The target was a regulatory helix-turn-helix protein of the LysR family from Actinomycetes, represented by a sequence that may be a single domain: MTRPSIEQLRIFLAVYRLGSINKAALEIGLSQPTVTAQLRSLEKALGHQLFLRGPRGVRPTAAAEKLADGAGPLVAELEEFLRTAAVEYAG

Its site was a largely hydrophobic, helical surface bordered by loops and a few charged side chains. The starting design was a 65-residue minibinder with an acidic N-terminal loop and two helices: VDEDDLDDDDDDFAAFGRAALSDLTALVLASGSASSASTISSLRRRLLSIIRRLMRFIRDFRRSS

Predicted starting complex, target first:
């Protein structure tokens, strides 16, 4: 059974914010095929389609909007916590 | 709440939390920080609070339409 991961959520949030798999791939430092595969794995794990592909790129579904609204702040809180702790205690 | 609360292996979030806690523990110990046990305990509580809220949200999201 496919399970969601923090990395997959980070990829999702980048694609959601940027509206483009290409731009998200550049920001994260992954290839476009890798970003696409991770998004499909996340959709399977959650049981919801998150993006629709069209001639103008990707468009979020209602499920994607709900996921971003709920998980987005939590992932941001987690990343801020880890960044702050790493800076404070880096030797 | 200790690491036993993250023994649910159905989610990669629990594994992420255990790895992140291990890394933070190592950083605090290497820094020579006074009161390392108190610091590690505080960081553990804060990290686990975020991870548990995320796991709960994702669980509920997977069950909704």
């Amino acid at each position: 059974m496919t399970r969601p991961s923090i990395e997959q959520l980070r990829i999702f949030l980048a694609v959601y914010r940027l509206g483009s798999i290409n731009k998200a791939a550049l920001e994260i430092g992954l290839s476009q095929p890798t970003v696409t595969a991770q998004l499909r794995s996340l959709e399977k794990a959650l049981g919801h389609q998150l993006f629709l592909r069209g001639p103008r790129g990707v468009r979020p579904t209602a499920a994607a909007e709900k996921l971003a609204d709920g998980a987005g702040p939590l992932v941001a809180e987690l990343e801020e916590f880890l960044r702050t702790a790493a800076v404070e205690y880096a030797g | 709440v200790d690491e036993d609360d993250l023994d649910d292996d159905d989610d990669d979030f629990a594994a992420f939390g255990r790895a992140a806690l291990s890394d933070l523990t190592a950083l605090v110990l290497a820094s020579g920080s006074a009161s390392s046990a108190s610091t590690i305990s505080s960081l553990r509580r804060r990290l686990l609070s975020i991870i548990r809220r995320l796991m709960r949200f994702i669980r509920d999201f997977r069950r909704s339409s």

All structures and binding effects described here were model predictions, and experiments might show otherwise. Each design introduced mutations into the best binder found up to that point, termed the working design, and was compared with it.

The first design carried F13L/S33V/L47G/L54V. Binder F13 had packed against target P4, S5, I6 and L9, L47 against F81, and L54 against L9, A71 and L74; S33 had no stable contact. With these mutations introduced, predicted affinity fell sharply. No reliable pose emerged, perhaps because three nonpolar contact residues shrank together.

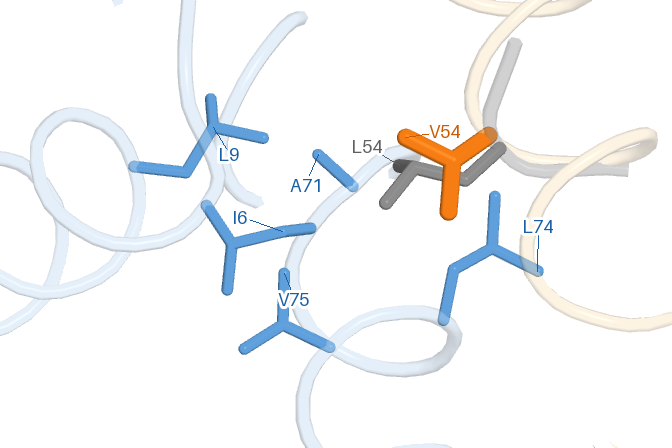
Binder L54V beside target L9, A71 and L74, with the old side chain gray, the new one orange and target residues blue. Each close-up shows one of several predicted models, with close polar atoms joined by dashes; only those that persist from model to model count as bonds in the text.

In L47I/F57I, binder L47 had touched target F81, while F57 had lain across L67, G70 and A71. Carrying this pair, the binder was greatly impaired in predicted binding. I47 still met target F81, but I57 lost L67, and binder L24 and I50 slipped off F81. Branched isoleucines may have fitted these surfaces poorly.

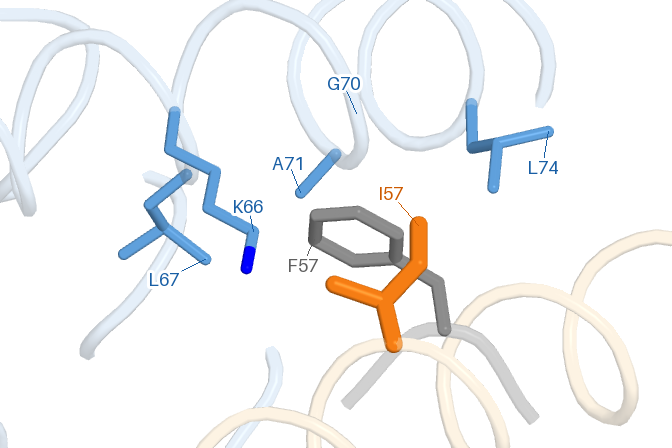
Binder F57I beside target L67, G70 and A71.

L27I/V28A/L47A/L54K altered binder L27 and V28, both near target Y89, along with L47 on F81 and L54 on L9, A71 and L74. The result was much poorer predicted binding. The binder could not be placed with confidence, plausibly reflecting reduced packing and a lysine charge in nonpolar surroundings.

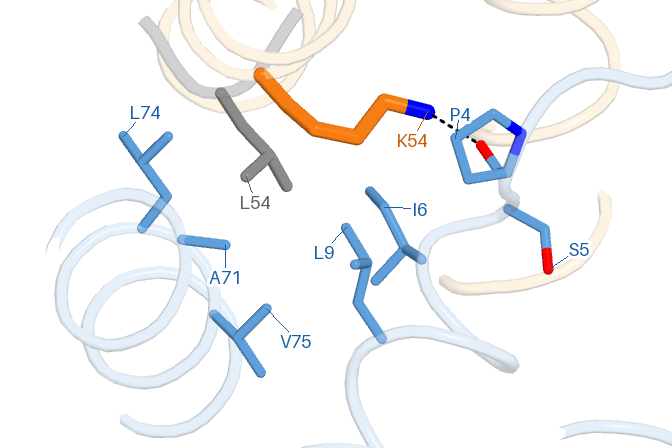
Binder L54K beside target L9, A71 and L74.

D9E/L47H changed binder D9, which had grazed target R3, and L47, which had rested on F81. Computed affinity showed a steep decline from the working design. E9 made no lasting contact, H47 still touched target F81, and binder F16 lost target L82. The more polar histidine may have suited this hydrophobic patch poorly, although its effect was not isolated.

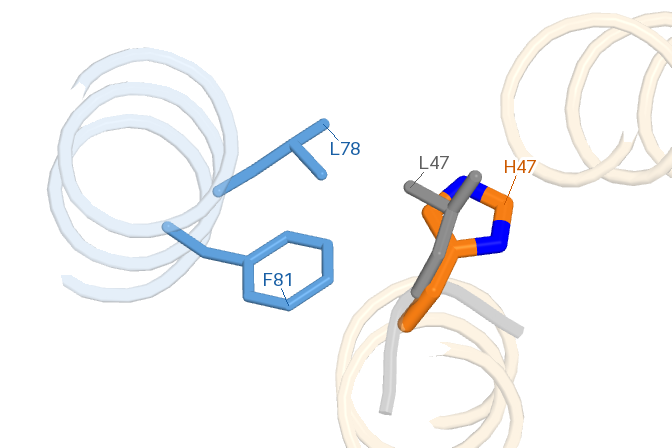
Binder L47H beside target L78 and F81.

D8P/D12P replaced binder D8, a loop residue without a regular partner, and D12, which had touched target S5 from the beginning of the first helix. With both prolines introduced, predicted affinity rose, and this became the working design. P12 packed against target R3, P4 and S5, whereas P8 stayed free. Proline often suits a helix's first turn and may have added rigidity and nonpolar surface, though either mutation could have contributed.

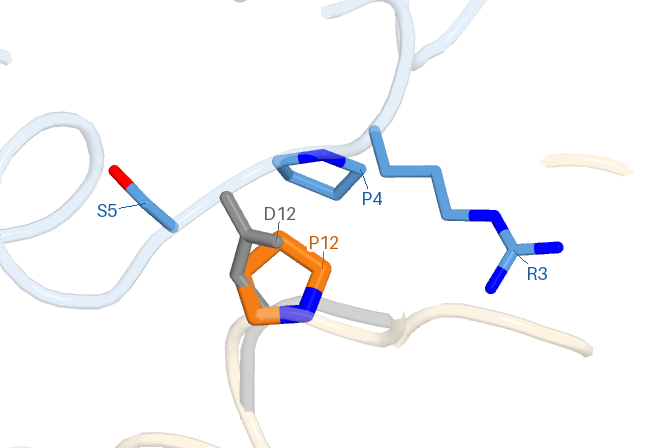
Binder D12P beside target R3, P4 and S5.

R46W/I51M/L54I/R62W spanned the second helix. Binder R46 had contacted target F81, I51 had met L78, L54 had met A71 and L74, and R62 had touched L46 while hydrogen-bonding to the A45 backbone. Carrying these mutations, the binder was predicted to bind far more weakly. No dependable pose was found, and the bulky tryptophans or reshaped central residues may have prevented close packing.

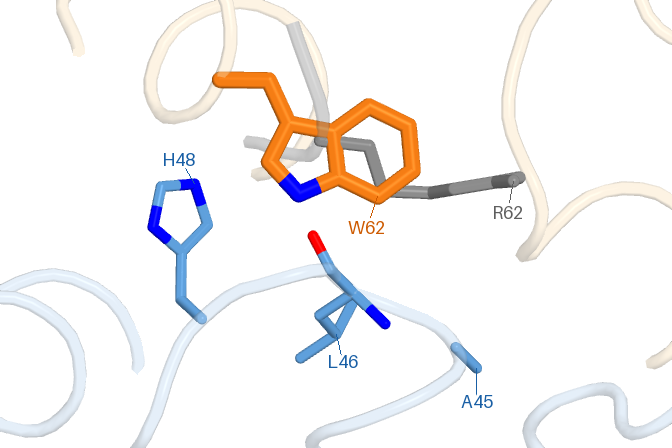
Binder R62W beside target A45, L46 and H48.

F13L/L27M/F61H/S64H came next. Binder F13 had covered target P4, S5, I6 and L9, and L27 had brushed A86, Y89 and A90. Binder F61 had packed against target L46, H48, A63, K66 and L67, while S64 had hydrogen-bonded to H48 and K66. The net effect was improved predicted binding, and all four mutations entered the working design.

L13 kept only target S5 and I6, M27 settled against A86 and Y89, and H64 merely grazed K66. H61 retained target A63, K66 and L67 and formed a hydrogen bond to the A63 backbone. Elsewhere, binder D11 gained packing against target R3, and binder I58 exchanged target L46 for P4. These gains may have outweighed the losses, but no single mutation could be credited.

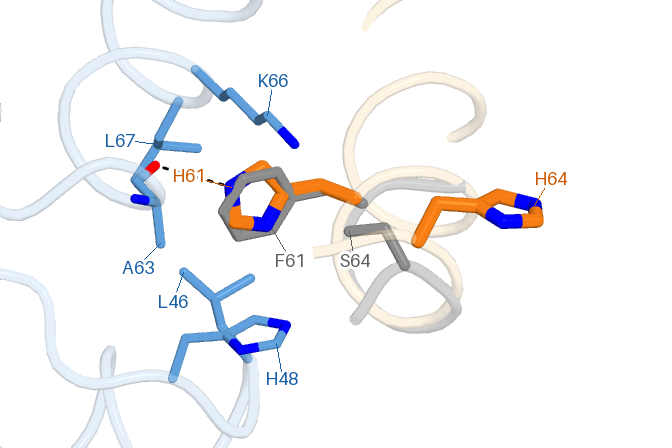
Binder F61H/S64H beside target H48, A63, K66 and L67.

L24V/L43F/L47G/F57I changed three binder residues surrounding target F81, with L43 also reaching Y89, as well as F57 over target L67, G70 and A71. Modelled affinity dropped far below that of the working design. The pose was uncertain, possibly because the hydrophobic cradle for target F81 had been disrupted.

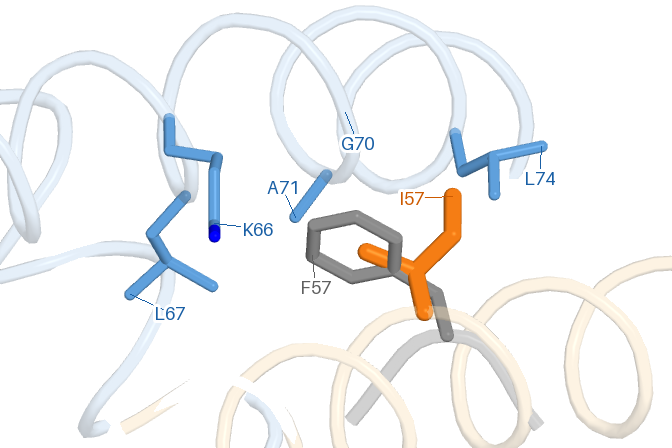
Binder F57I with target L67, G70, A71 and L74.

In D11E/D23R/S36A/H61F, binder D11 had formed a salt bridge with target R3 and H61 had bonded to the A63 backbone; D23 and S36 lacked stable contacts. With these mutations introduced, predicted affinity held roughly steady, and the working design was retained. E11 preserved the salt bridge, while F61 traded the hydrogen bond for packing against target L46 and H48, perhaps an even exchange.

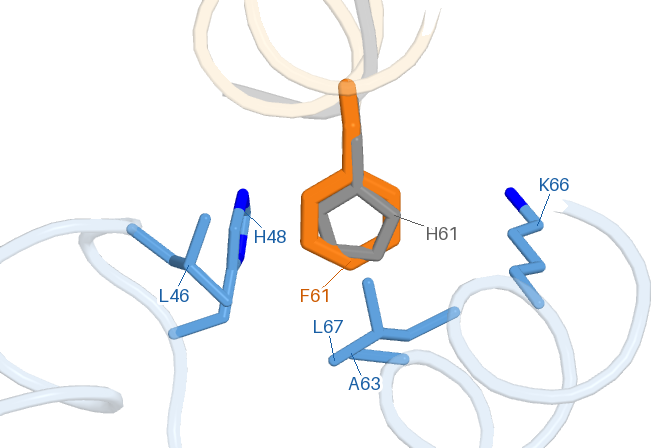
Binder H61F beside target L46, H48, A63, K66 and L67.

D11N/P12A/L54Y/H61F altered binder D11, paired with target R3; P12, against R3 to S5; L54, against L9, A71 and L74; and H61, bonded to A63. Carrying this set, the binder was severely impaired in modelled binding. No trustworthy pose resulted. Since H61F had been tolerated in another combination, a crowding tyrosine or the loss of charge and proline seemed likelier causes.

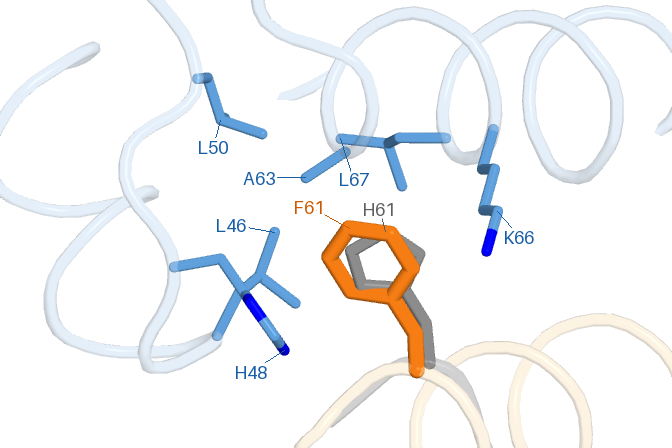
Binder H61F with target L46, H48, L50, A63 and L67.

D9E/L13F changed binder D9, now without a consistent partner, and L13, which had touched target S5 and I6. The outcome was far poorer predicted binding. F13 regained target P4 and L9, but binder D11 lost its packing against R3. The larger ring may have unsettled the neighbouring loop despite touching more of the target.

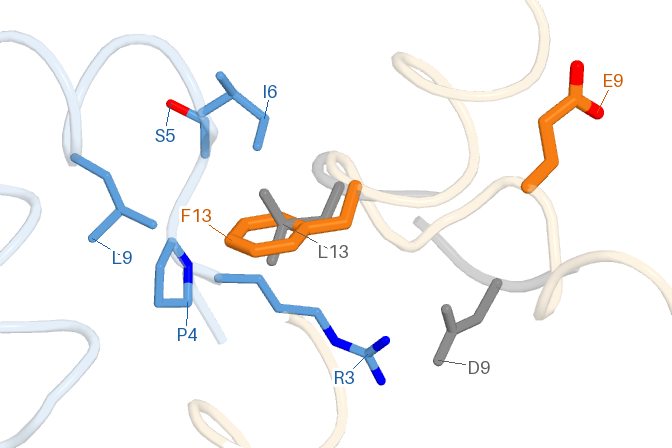
Binder D9E/L13F beside target R3, P4, S5, I6 and L9.

In V28A/R46N/R53Y/I58Y, binder V28 had met target Y89, R46 had met F81, and I58 had met P4 and L9. Binder R53 had lain along target L74 and paired with E77. Computed affinity declined steeply from the working design. The binding mode was unresolved; removal of the salt bridge and added bulk at position 58 were both possible causes.

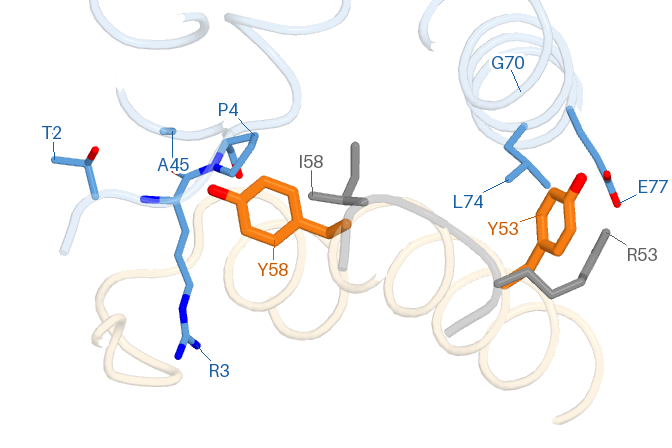
Binder R53Y/I58Y, overlaid on the working design's pose, near target P4, L74 and E77.

D11E/L43F/I58W/S65L replaced binder D11 at target R3, L43 at F81 and Y89, I58 at P4 and L9, and S65, which had a backbone hydrogen bond with H48. With these mutations introduced, predicted affinity fell sharply. E11 kept its salt bridge, F43 added target A85, W58 reached L42, A45, L46 and L67, and L65 gained A63 and K66 but lost the hydrogen bond. Binder L13, I50 and L54 lost target S5, F81 and L9, respectively, suggesting that the larger residues displaced existing packing.

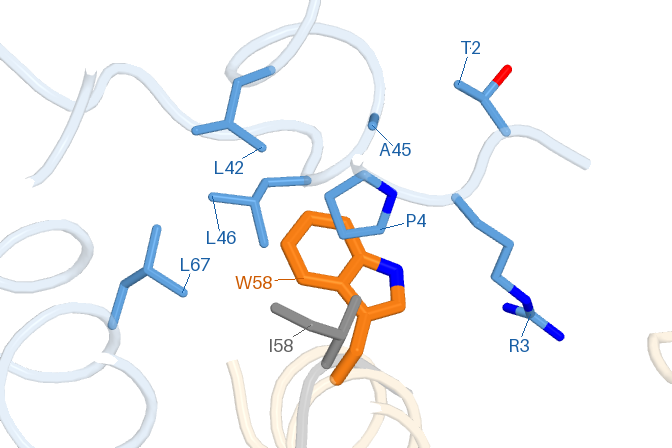
Binder I58W beside target P4, L42, A45, L46 and L67.

L13E/S31N/R53Q/F57S altered binder L13 on target S5 and I6, S31 at the edge of Y89, R53 on L74 and E77, and F57 on L67, G70 and A71. So modified, the binder was predicted to bind much less well. It adopted no clear pose, as might follow from making hydrophobic contacts polar while removing a salt bridge.

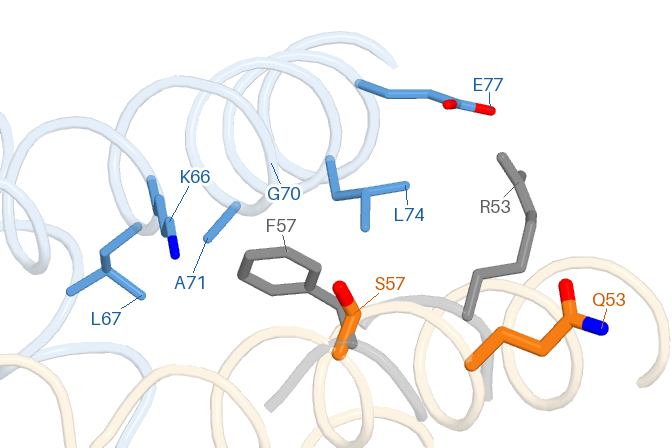
Binder R53Q/F57S, overlaid on the working design's pose, near target L67, G70, A71 and E77.

In D11Y/R46M/I58L/R62K, binder D11 had paired with target R3, R46 had touched F81, and I58 had touched P4 and L9. Binder R62 had engaged target A45 and L46, close to the similarly charged R3. The overall result was much weaker computed binding. Without a reliable pose, loss of the D11 salt bridge remained only a tentative explanation.

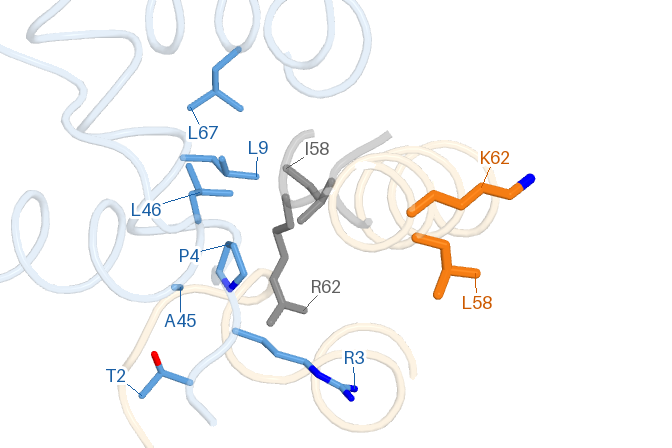
Binder I58L/R62K, overlaid on the working design's pose, near target P4, L9, A45 and L46.

L13F/S38A changed binder L13, on target S5 and I6, and S38, which had no persistent contact. Predicted affinity lay far below that of the working design. Again F13 added target P4 and L9 while binder D11 lost packing against R3; binder R62 also no longer lay near that arginine. The same decline with a different accompanying mutation suggested that leucine suited position 13 better in this background.

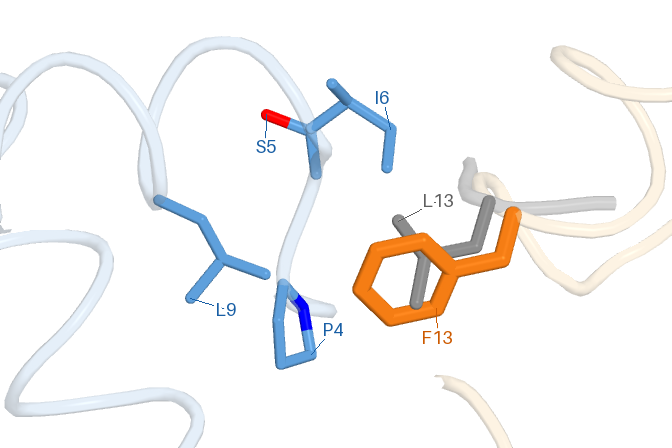
Binder L13F beside target P4, S5, I6 and L9.

D7T/L13I/I58L/R62K replaced binder D7, which had skimmed target R3, together with L13 on S5 and I6, I58 on P4 and L9, and R62 on A45 and L46. With these mutations introduced, modelled affinity fell steeply. The pose shifted: T7 was free, I13 touched only target P4, L58 kept only L9, and K62 added a backbone hydrogen bond with H48. Binder D11 lost packing against target R3 and P12 moved from P4 and S5 to M1, suggesting that this region was sensitive to side-chain shape.

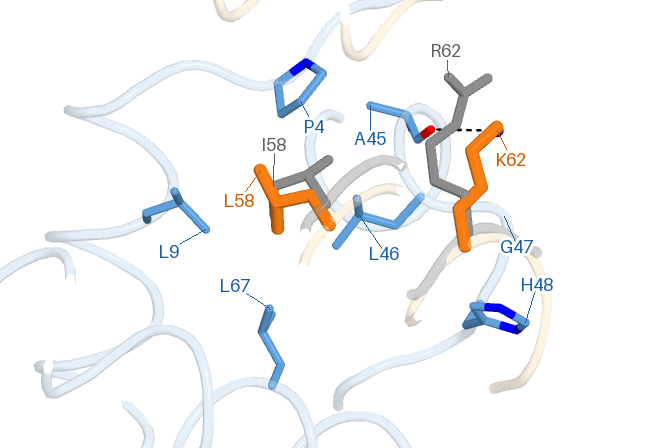
Binder I58L/R62K beside target P4, L9, A45, L46 and H48.

R53L/F57Q/I58W/H64E changed binder R53 at target L74 and E77, F57 at L67, G70 and A71, I58 at P4 and L9, and H64 at the fringe of K66. Carrying these mutations, the binder was greatly impaired in predicted binding. No convincing pose was obtained, perhaps because a salt bridge and an aromatic contact disappeared as bulk was added nearby.

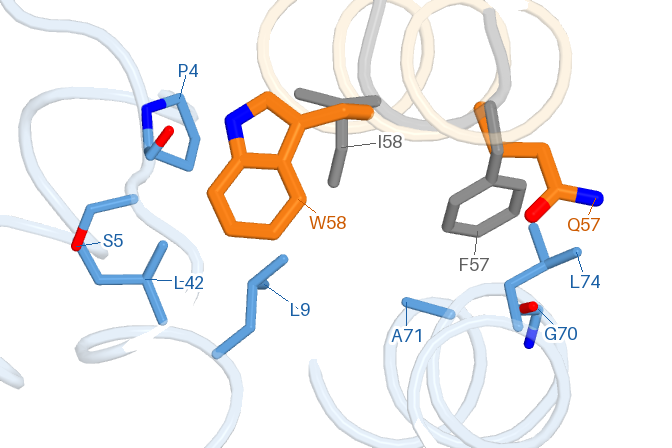
Binder F57Q/I58W, overlaid on the working design's pose, near target P4, L9, G70 and A71.

The best design overall combined D8P/D12P with F13L/L27M/F61H/S64H. Its interface was modelled with confidence, and it was predicted to bind far better than the starting design: VDEDDLDPDDDPLAAFGRAALSDLTAMVLASGSASSASTISSLRRRLLSIIRRLMRFIRDHRRHS

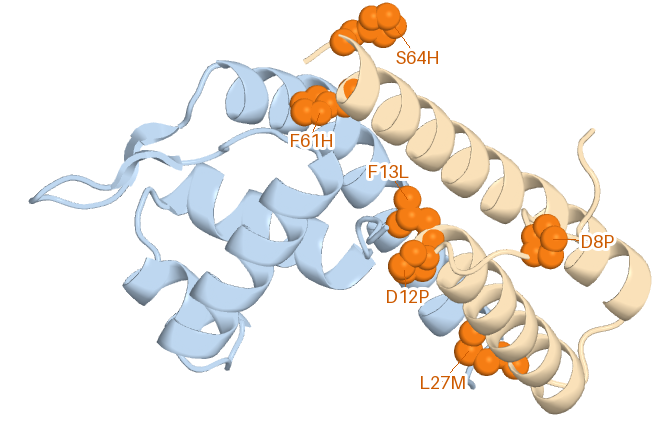
The final complex, with the target pale blue, the binder pale orange and side chains that differ from the start as orange spheres.

Taken together, the predictions favoured a closely fitted hydrophobic face. Binder L24, L43, R46, L47 and I50 surrounded target F81, while F16 and I51 met L78. Binder L54 fitted against target L9, A71 and L74, I58 against P4 and L9, and the flat ring of F57 across L67, G70 and A71. Nonpolar M27 and V28 extended this face to target Y89.

At the margins, the predictions favoured an acidic residue at binder position 11 for target R3, followed by proline and leucine, and an arginine at position 53 for target E77. Either histidine or phenylalanine appeared acceptable at binder position 61. They disfavoured designs that replaced binder L47, L54, F57 or I58, removed either salt bridge, or returned phenylalanine to position 13. Because mutations always came in groups, these preferences remained inferences, but they pointed towards preserving the central packing and refining its edges without adding bulky side chains.